# Side-chain replacements in a minibinder against a bacterial PIN domain protein

Target, a bacterial PIN domain-containing protein: MNYLLDTHAFIWLNGSPSRLSPRVTALCSDPAHTLWLSLVSVWEMQIKLRLGKLRLPAPLPTIISSQQTTNRIQLLSIELPHILMLDLLPDHHKDPFDRLLITQAQRESFILITNDPLIARYSVAVLW

Starting design, a 63-residue minibinder: DELRKEFERQFEPMIQALKIKYGLTDEEERKVRKLANEMIEYAYNQAAWAGAGGEEEEEEEEQ

In silico complex, binder last:
Amino acid sequence: MNYLLDTHAFIWLNGSPSRLSPRVTALCSDPAHTLWLSLVSVWEMQIKLRLGKLRLPAPLPTIISSQQTTNRIQLLSIELPHILMLDLLPDHHKDPFDRLLITQAQRESFILITNDPLIARYSVAVLW
Amino acid sequence: DELRKEFERQFEPMIQALKIKYGLTDEEERKVRKLANEMIEYAYNQAAWAGAGGEEEEEEEEQ
């Protein structure tokens, strides 16, 4: 199964794994599953780090490289269909980073790992 | 404002990659650039976010 981490889930996986649900923790240890981190989340973190609105325990490139090794995380590119599908997405959620994650999960048929109740209002498979 | 230009430059490689791969129409390119601007603007307007493991948000209650 393919799972797409939302940005908060990735940050917790890296630095506060006890904040993850037991289901998400089990997923991370099961080699039958693939975990994805979108470049959308990478940009969100880069921008917020540069603005001083996010702090991480190590440089972002180091964190990503470590997670690619430790949890086999794959990077998901942004594609034109992901962006164009935003025109069809209802306005339940205002965060453009989360909105693009939703369309990516819809397009790629990934299960979105999130505990955000606003995301659950969309036609997207979610897990927490 | 120089920082905003820095973020715009960081999105440009993605925009160019999409143009090469898909051959974007003018309208499609406008949508991609609009999204990048929305992301930058939203990040500027968000409250600070604690790092992994969470620094707790401070609430103002004395005013």

The site is a largely helical surface of the target, where nonpolar Trp43, Ile47, Leu51, Leu80, Ile83, Pro96, Phe97 and Leu100 lie among charged Arg50, Lys53, Glu79, Asp87 and Asp95. The binder meets it mainly with its first two helices, and all replacements are made in the binder. Every structure and outcome here comes from a prediction model, and no binding has been measured.

## 1. Asn45→Lys and Ala50→Leu

Asn45→Lys with Ala50→Leu leaves predicted binding about the same, and the starting design is retained. Both original residues only graze the target. Lys45 finds no stable partner, while Leu50 packs against the target's Lys53, a gain possibly offset as binder Ala48 and Trp49 lose some packing.

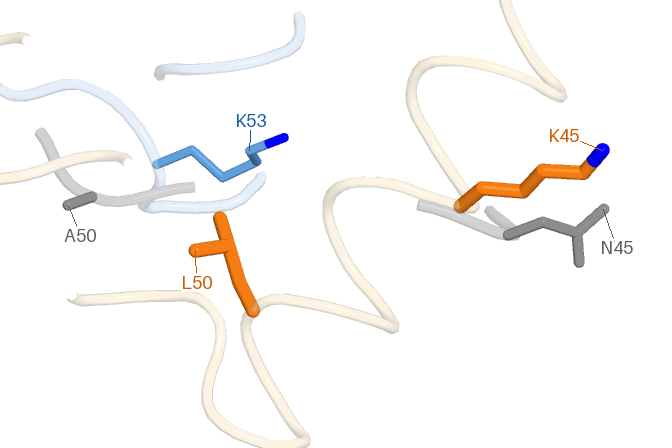
Ala50→Leu and Asn45→Lys near target Lys53, with the old binder overlaid on the new pose; old side chains are gray, new ones orange and target residues blue. These views use one predicted model apiece and draw its polar contacts as dashes; the discussion ignores those that don't recur across predictions.

## 2. Phe7→Tyr and Glu28→Tyr

Phe7→Tyr with Glu28→Tyr is disfavored by the calculation. In helix 1, Phe7 lies against the target's Ile47, Arg50 and Leu51. Tyrosine adds a hydrogen bond to the Ile47 backbone but gives up Leu51, and the pose shifts. In helix 2, Tyr28 packs on target Leu84, which glutamate only brushed. Either replacement could be responsible.

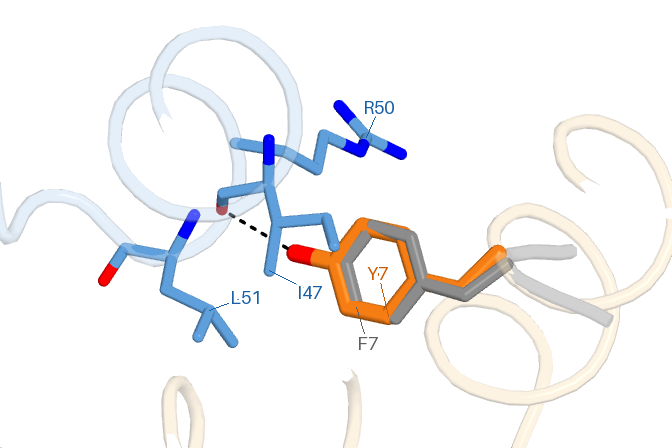
Phe7→Tyr beside target Ile47, Arg50 and Leu51.

## 3. Phe7→His and Asn45→Ala

The design carrying Phe7→His and Asn45→Ala is predicted to bind worse. His7 retains the target's Ile47 and Leu51 but loses Arg50, and the binder moves. Since Asn45 had little contact to lose, the likelier cause is a smaller, more polar ring on a nonpolar patch.

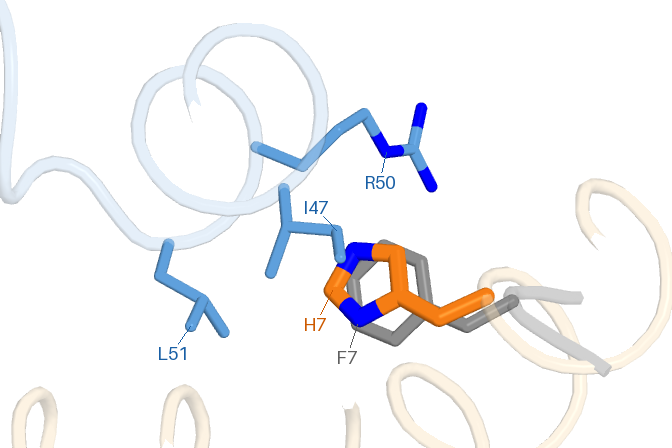
Phe7→His with target Ile47, Arg50 and Leu51.

## 4. Phe7→Leu and Tyr42→Phe

Phe7→Leu with Tyr42→Phe has no clear effect on predicted affinity and is not kept. Leu7 no longer reaches the target's Leu51, but binder Leu3 takes up that contact. Phe42 preserves the packing on target Asp95 and Pro96 and adds Phe97, suggesting that the tyrosine hydroxyl is dispensable.

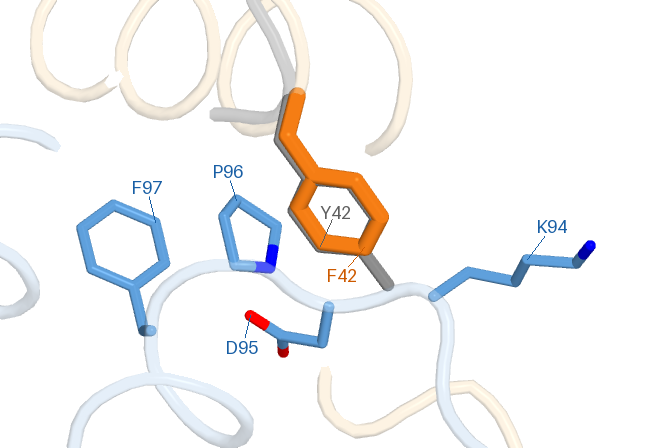
Tyr42→Phe beside target Lys94, Asp95, Pro96 and Phe97.

## 5. Glu28→Trp and Val32→Leu

Together, Glu28→Trp and Val32→Leu are expected to reduce affinity sharply. Trp28 packs on the target's Leu84, and Leu32 contacts target Ile83 as valine did. However, the salt bridge from binder Lys31 to target Asp87 disappears. The added bulk may prevent this part of helix 2 from seating properly.

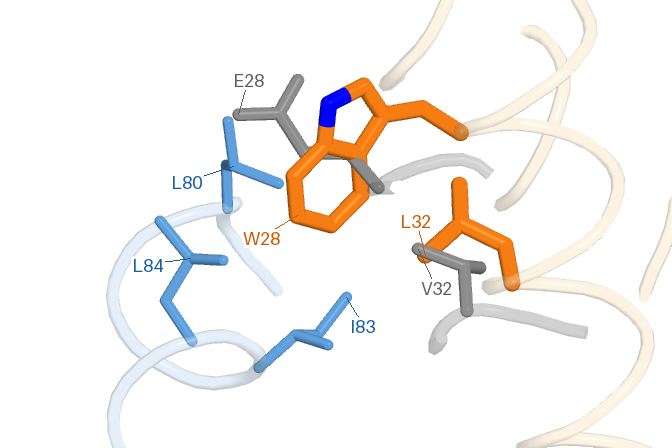
Glu28→Trp and Val32→Leu facing target Leu80, Ile83 and Leu84.

## 6. Tyr22→Trp and Glu28→Asp

The calculation is indifferent to Tyr22→Trp with Glu28→Asp, so neither is adopted. Like tyrosine, Trp22 hydrogen-bonds to the target's Glu79 and packs on Glu79, Leu80 and Pro81. An aromatic ring bearing a hydrogen-bond donor apparently suits this spot in either form. Asp28 settles against target Leu80.

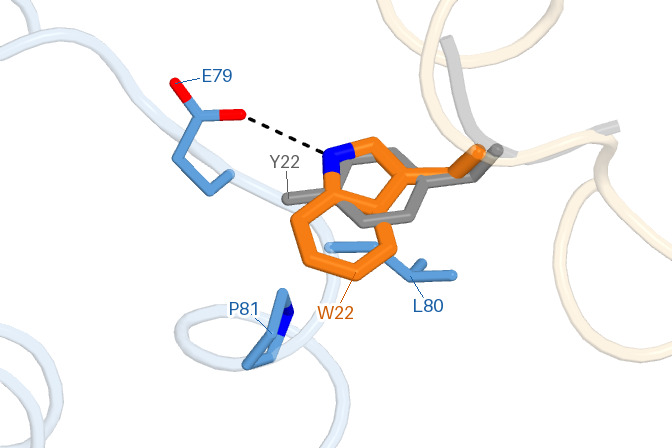
Tyr22→Trp against target Glu79, Leu80 and Pro81.

## 7. Phe11→Leu and Glu28→Gln

With Phe11→Leu and Glu28→Gln, predicted binding is essentially unchanged, and the starting design stands. The smaller Leu11 keeps the target's Trp43 but loses Ile47. Binder Ile40 replaces Met14 against Trp43, which may compensate. Gln28 remains as peripheral as glutamate was.

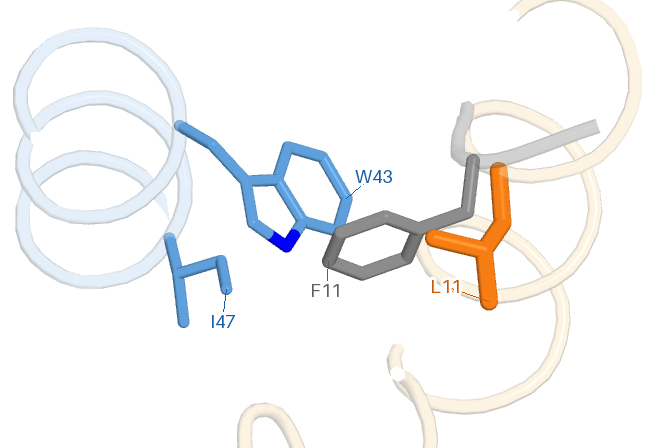
Phe11→Leu near target Trp43 and Ile47.

## 8. Met39→Leu and Ala43→Arg

Met39→Leu with Ala43→Arg is strongly disfavored by the calculation. Leu39 keeps the target's Pro96 and Phe97 but misses Leu100, which methionine reached. Ala43 packed on target Ile47 and made a backbone hydrogen bond to Lys53. Arginine loses that bond and forms salt bridges with target Glu44 and Asp95, while approaching the like charge of Lys48.

The pose shifts, and binder Tyr44 and Gln46 lose contacts. The new salt bridges probably cannot repay the disruption of a close fit.

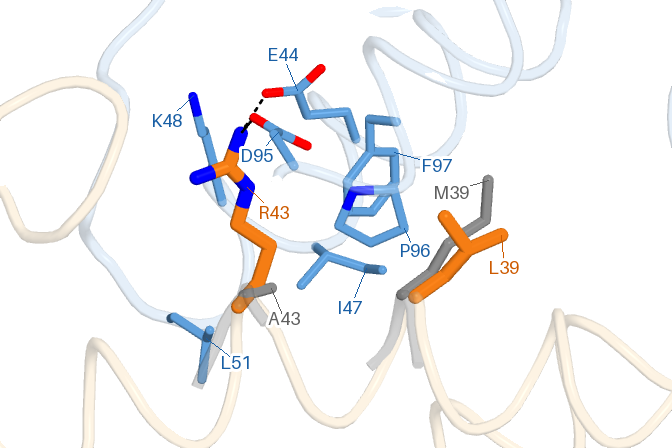
Ala43→Arg and Met39→Leu among target Glu44, Ile47, Lys48, Leu51, Asp95, Pro96 and Phe97.

## 9. Ala48→Ser and Glu55→Leu

Ala48→Ser and Glu55→Leu together are neutral in the calculation and are set aside. Ser48 only skims the target's Lys53, on which alanine packed. In the loop after helix 2, Leu55 trades a salt bridge with target Arg55 for packing on His8. Neither original contact appears essential.

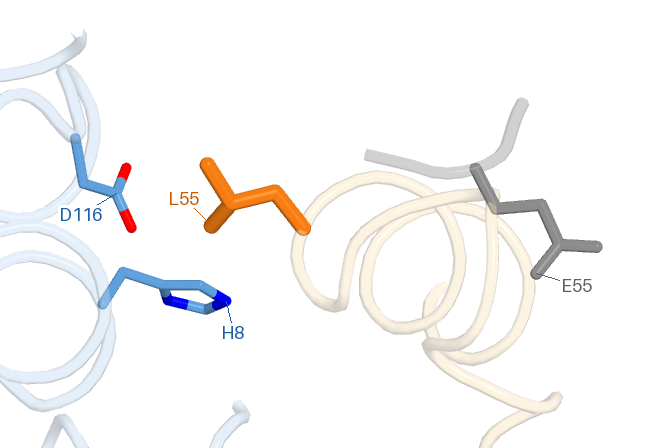
Glu55→Leu near target His8 and Asp116, with the old binder overlaid on the new pose.

## 10. Tyr42→Met and Ala52→Asn

The design with Tyr42→Met and Ala52→Asn is predicted to bind about as well as the start, which remains in place. Met42 covers the target's Asp95, Pro96 and Phe97, as phenylalanine did, so the position seems not to require a ring. Neither residue at position 52 makes a lasting contact.

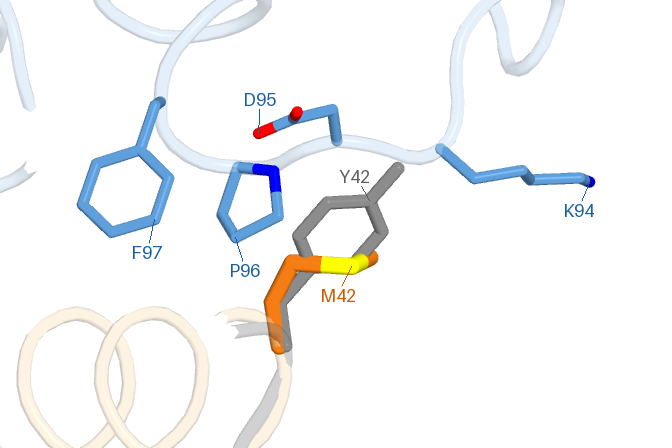
Tyr42→Met beside target Lys94, Asp95, Pro96 and Phe97.

## 11. Tyr44→Arg and Gln46→Ser

Tyr44→Arg with Gln46→Ser is favored by the calculation and becomes the best design so far. Like tyrosine, Arg44 packs on the target's Leu51, presumably through its aliphatic stem, and keeps the backbone hydrogen bond to Lys53. Ser46 also retains its backbone bond to target Lys53 but loses glutamine's bond to Lys48. Binder Glu6 gains packing on target Arg50. These small differences do not readily explain the improvement.

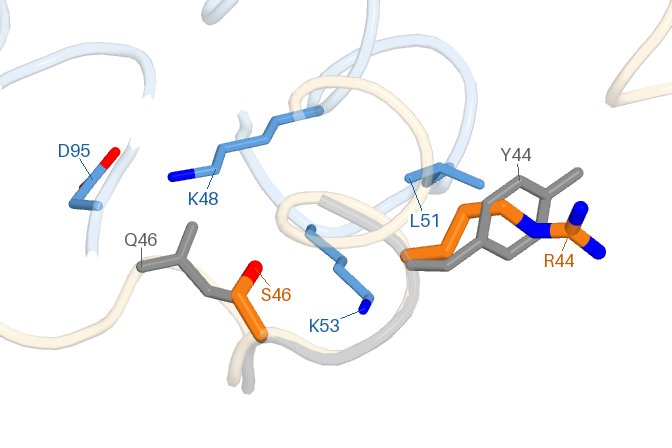
Gln46→Ser and Tyr44→Arg with target Lys48, Leu51, Lys53 and Asp95.

## 12. Trp49→Lys and Ala50→Leu

Adding Trp49→Lys and Ala50→Leu barely alters predicted affinity, so the trial 11 design is retained. Trp49 packed on the target's Thr7, His8, Ile11 and Leu54, whereas lysine preserves only the backbone hydrogen bond with Lys53. Leu50 makes only glancing contact. Despite its size, the tryptophan seems to contribute little on balance.

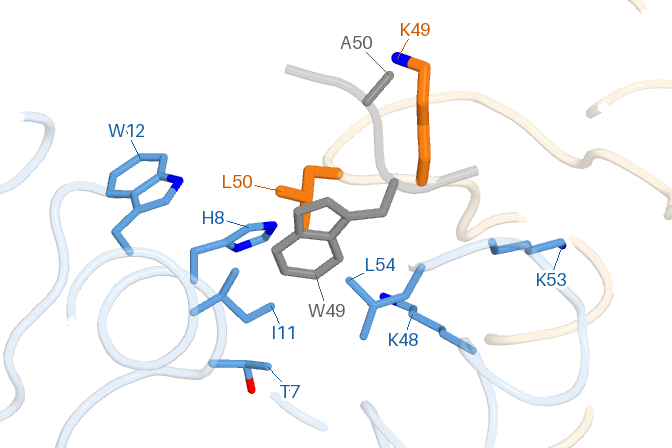
Trp49→Lys and Ala50→Leu near target Thr7, His8, Ile11, Trp12, Lys48, Lys53 and Leu54.

## 13. Ala50→Leu and Ala52→Pro

Ala50→Leu paired with Ala52→Pro makes no appreciable difference to the calculation and is not carried forward. Neither position holds a stable contact with the target before or after, which may explain why even the backbone constraint of proline is tolerated.

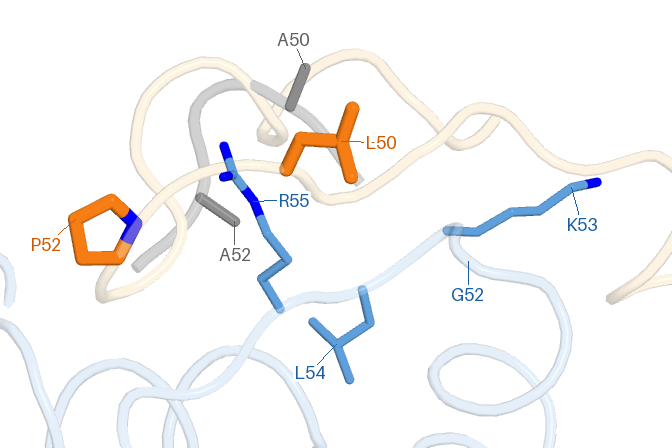
Ala50→Leu and Ala52→Pro near target Gly52, Lys53, Leu54 and Arg55, with the old binder overlaid on the new pose.

## 14. Met14→Val and Trp49→Lys

The design with Met14→Val and Trp49→Lys is predicted to bind better and becomes the best design so far. The pose shifts, and Lys49 has no stable contact with the target. Val14 packs on target Ile78, where methionine lay on Trp43. Binder Phe11 moves from Ile47 to Ile78, while binder Gln10 packs on Trp43 and hydrogen-bonds to it.

The shorter side chain may let helix 1 seat more favorably. Trp49→Lys brought no gain in trial 12, which points toward Val14, although the two may act together.

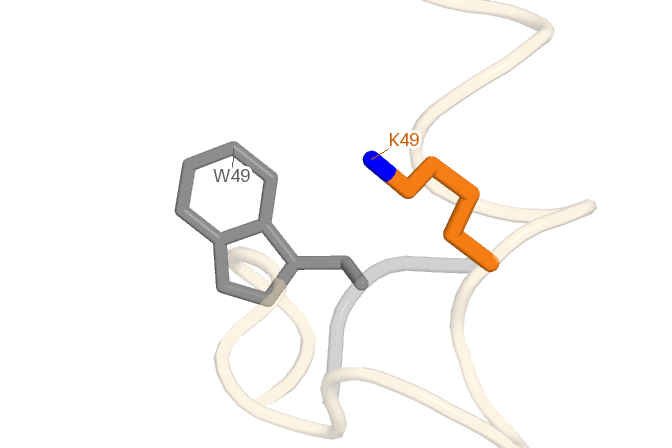
Trp49→Lys, with the old binder overlaid on the new pose and no target residue close enough to be drawn.

## 15. Glu38→Asp and Ala50→Leu

Glu38→Asp with Ala50→Leu leaves predicted binding level with the trial 14 design, which is kept. Either acid at position 38 only brushes the target's Pro96. In a shifted pose, Leu50 goes from alanine's lack of contact to nestling among target Thr7, His8, Ile11, Glu44, Met45, Lys48 and Leu54. The contacts do not explain why this burial brings no benefit.

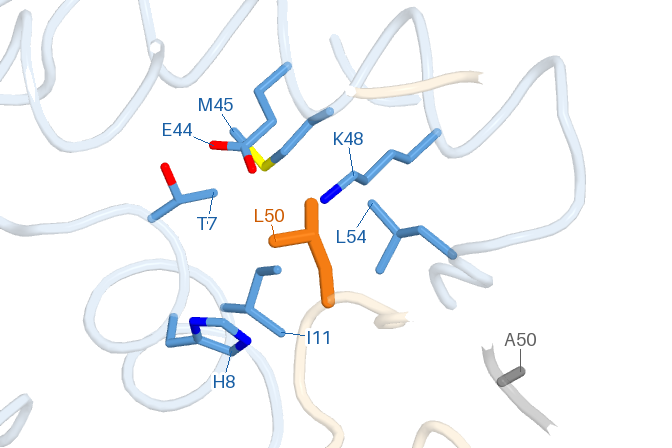
Ala50→Leu among target Thr7, His8, Ile11, Glu44, Met45, Lys48 and Leu54, with the old binder overlaid on the new pose.

## 16. Leu3→Gly and Glu60→Lys

Leu3→Gly with Glu60→Lys is expected to reduce affinity. Glycine removes the packing of Leu3 on the target's Arg50 and, being a poor helix former, may loosen the start of helix 1. Position 60, in helix 3, has no stable contact with either charge, so the glycine is the likelier cause.

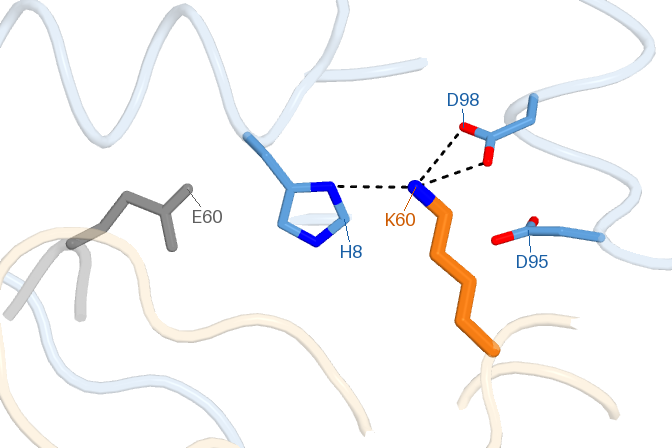
Glu60→Lys with target His8, Asp95 and Asp98, the old binder overlaid on the new pose.

## 17. Met39→Val and Glu57→Asp

The design bearing Met39→Val and Glu57→Asp is predicted to bind far worse. Asp57 avoids the like-charge approach of Glu57 to the target's Asp95, which should be harmless. Val39 keeps target Trp43, Pro96 and Phe97 but falls short of Leu100. The pose shifts, and binder Gln10 loses Trp43. Leucine also missed Leu100 in trial 8, suggesting that methionine's unbranched reach matters.

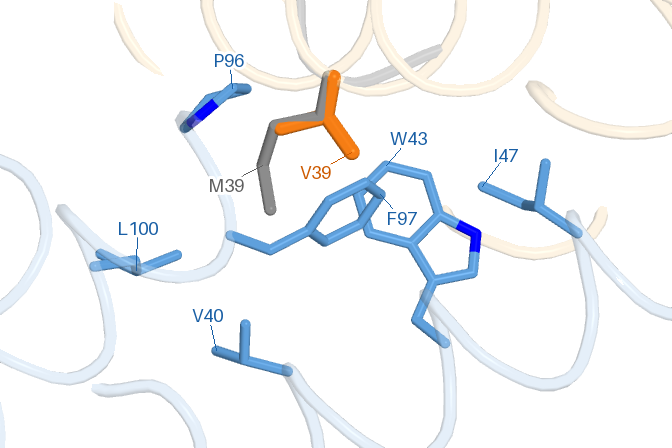
Met39→Val among target Val40, Trp43, Ile47, Pro96, Phe97 and Leu100.

## 18. Phe7→Gln and Arg44→Tyr

The calculation heavily disfavors Phe7→Gln with Arg44→Tyr. Gln7 keeps the target's Ile47 and hydrogen-bonds to Trp43, but abandons Arg50 and Leu51. Binder Gln10 switches from Trp43 to target Gln46. The restored Tyr44 packs on Leu51 as arginine did. Lost nonpolar cover at position 7 is a plausible cause, though undoing part of trial 11 may contribute.

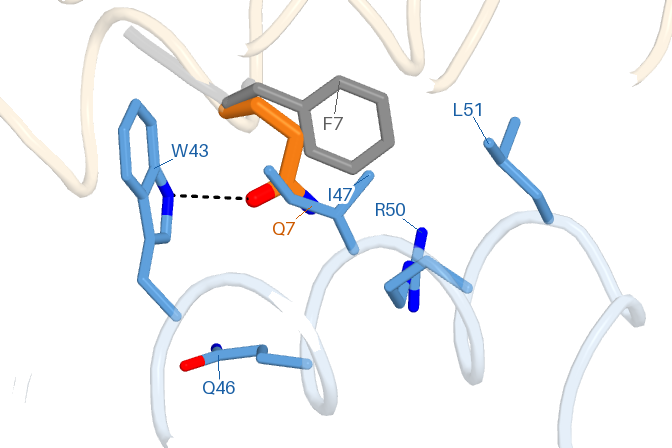
Phe7→Gln with target Trp43, Gln46, Ile47, Arg50 and Leu51.

## 19. Phe7→Tyr and Leu18→Asn

Phe7→Tyr with Leu18→Asn is expected to reduce affinity greatly. Tyr7 again loses the target's Leu51, this time forming a backbone hydrogen bond with Trp43. Asn18 stays against target Glu79, as leucine did, and adds hydrogen bonds to the backbone of Ile78 and Leu80. The pose shifts, and binder Gln10 again leaves Trp43. The new bonds may not cover the cost of removing these polar groups from water.

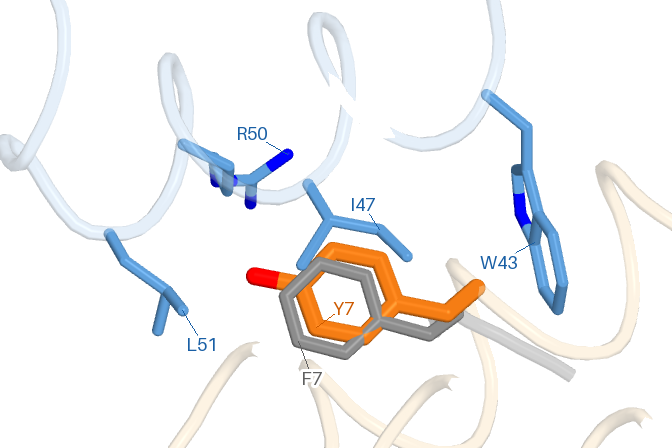
Phe7→Tyr with target Trp43, Ile47, Arg50 and Leu51.

## The final design and what the target wants

The best design overall comes from trial 14 and carries Met14→Val, Tyr44→Arg, Gln46→Ser and Trp49→Lys. It is predicted to bind far better than the start, and its interface is modelled with confidence.

Final design: DELRKEFERQFEPVIQALKIKYGLTDEEERKVRKLANEMIEYARNSAAKAGAGGEEEEEEEEQ

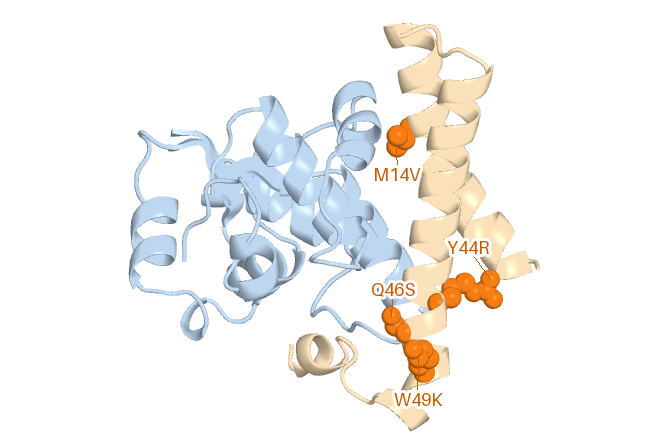
The final complex, with the target pale blue, the binder pale orange and side chains that differ from the start as orange spheres.

The predictions favor a closely fitted nonpolar core. Binder position 7 suits a hydrophobic side chain over the target's Ile47, Arg50 and Leu51, with phenylalanine retained, leucine tolerated and Leu3 packing alongside. Position 39 suits methionine, which spans target Trp43, Pro96, Phe97 and Leu100. In the favored pose, binder Gln10 and Phe11 engage Trp43, and Phe11 and the compact Val14 cover Ile78. Helix 2 appears to need small residues at 32 and 43, while position 42 accepts tyrosine, phenylalanine or methionine.

At the rim, the final model pairs binder Glu6, Lys21 and Lys31 with target Arg50, Glu79 and Asp87, respectively, and places an aromatic hydrogen-bond donor at position 22. Arg44 and Ser46 are favored as a pair. Extra packing from binder positions 49 and 50 offers no evident advantage.

Although every replacement was tested with a partner, the predictions argue against polar groups at binder position 7 and perhaps 18, branched residues at 39, glycine at 3, and added bulk around 28, 32 and 43. New hydrogen bonds and salt bridges do not rescue the modelled designs in which the existing packing is disturbed.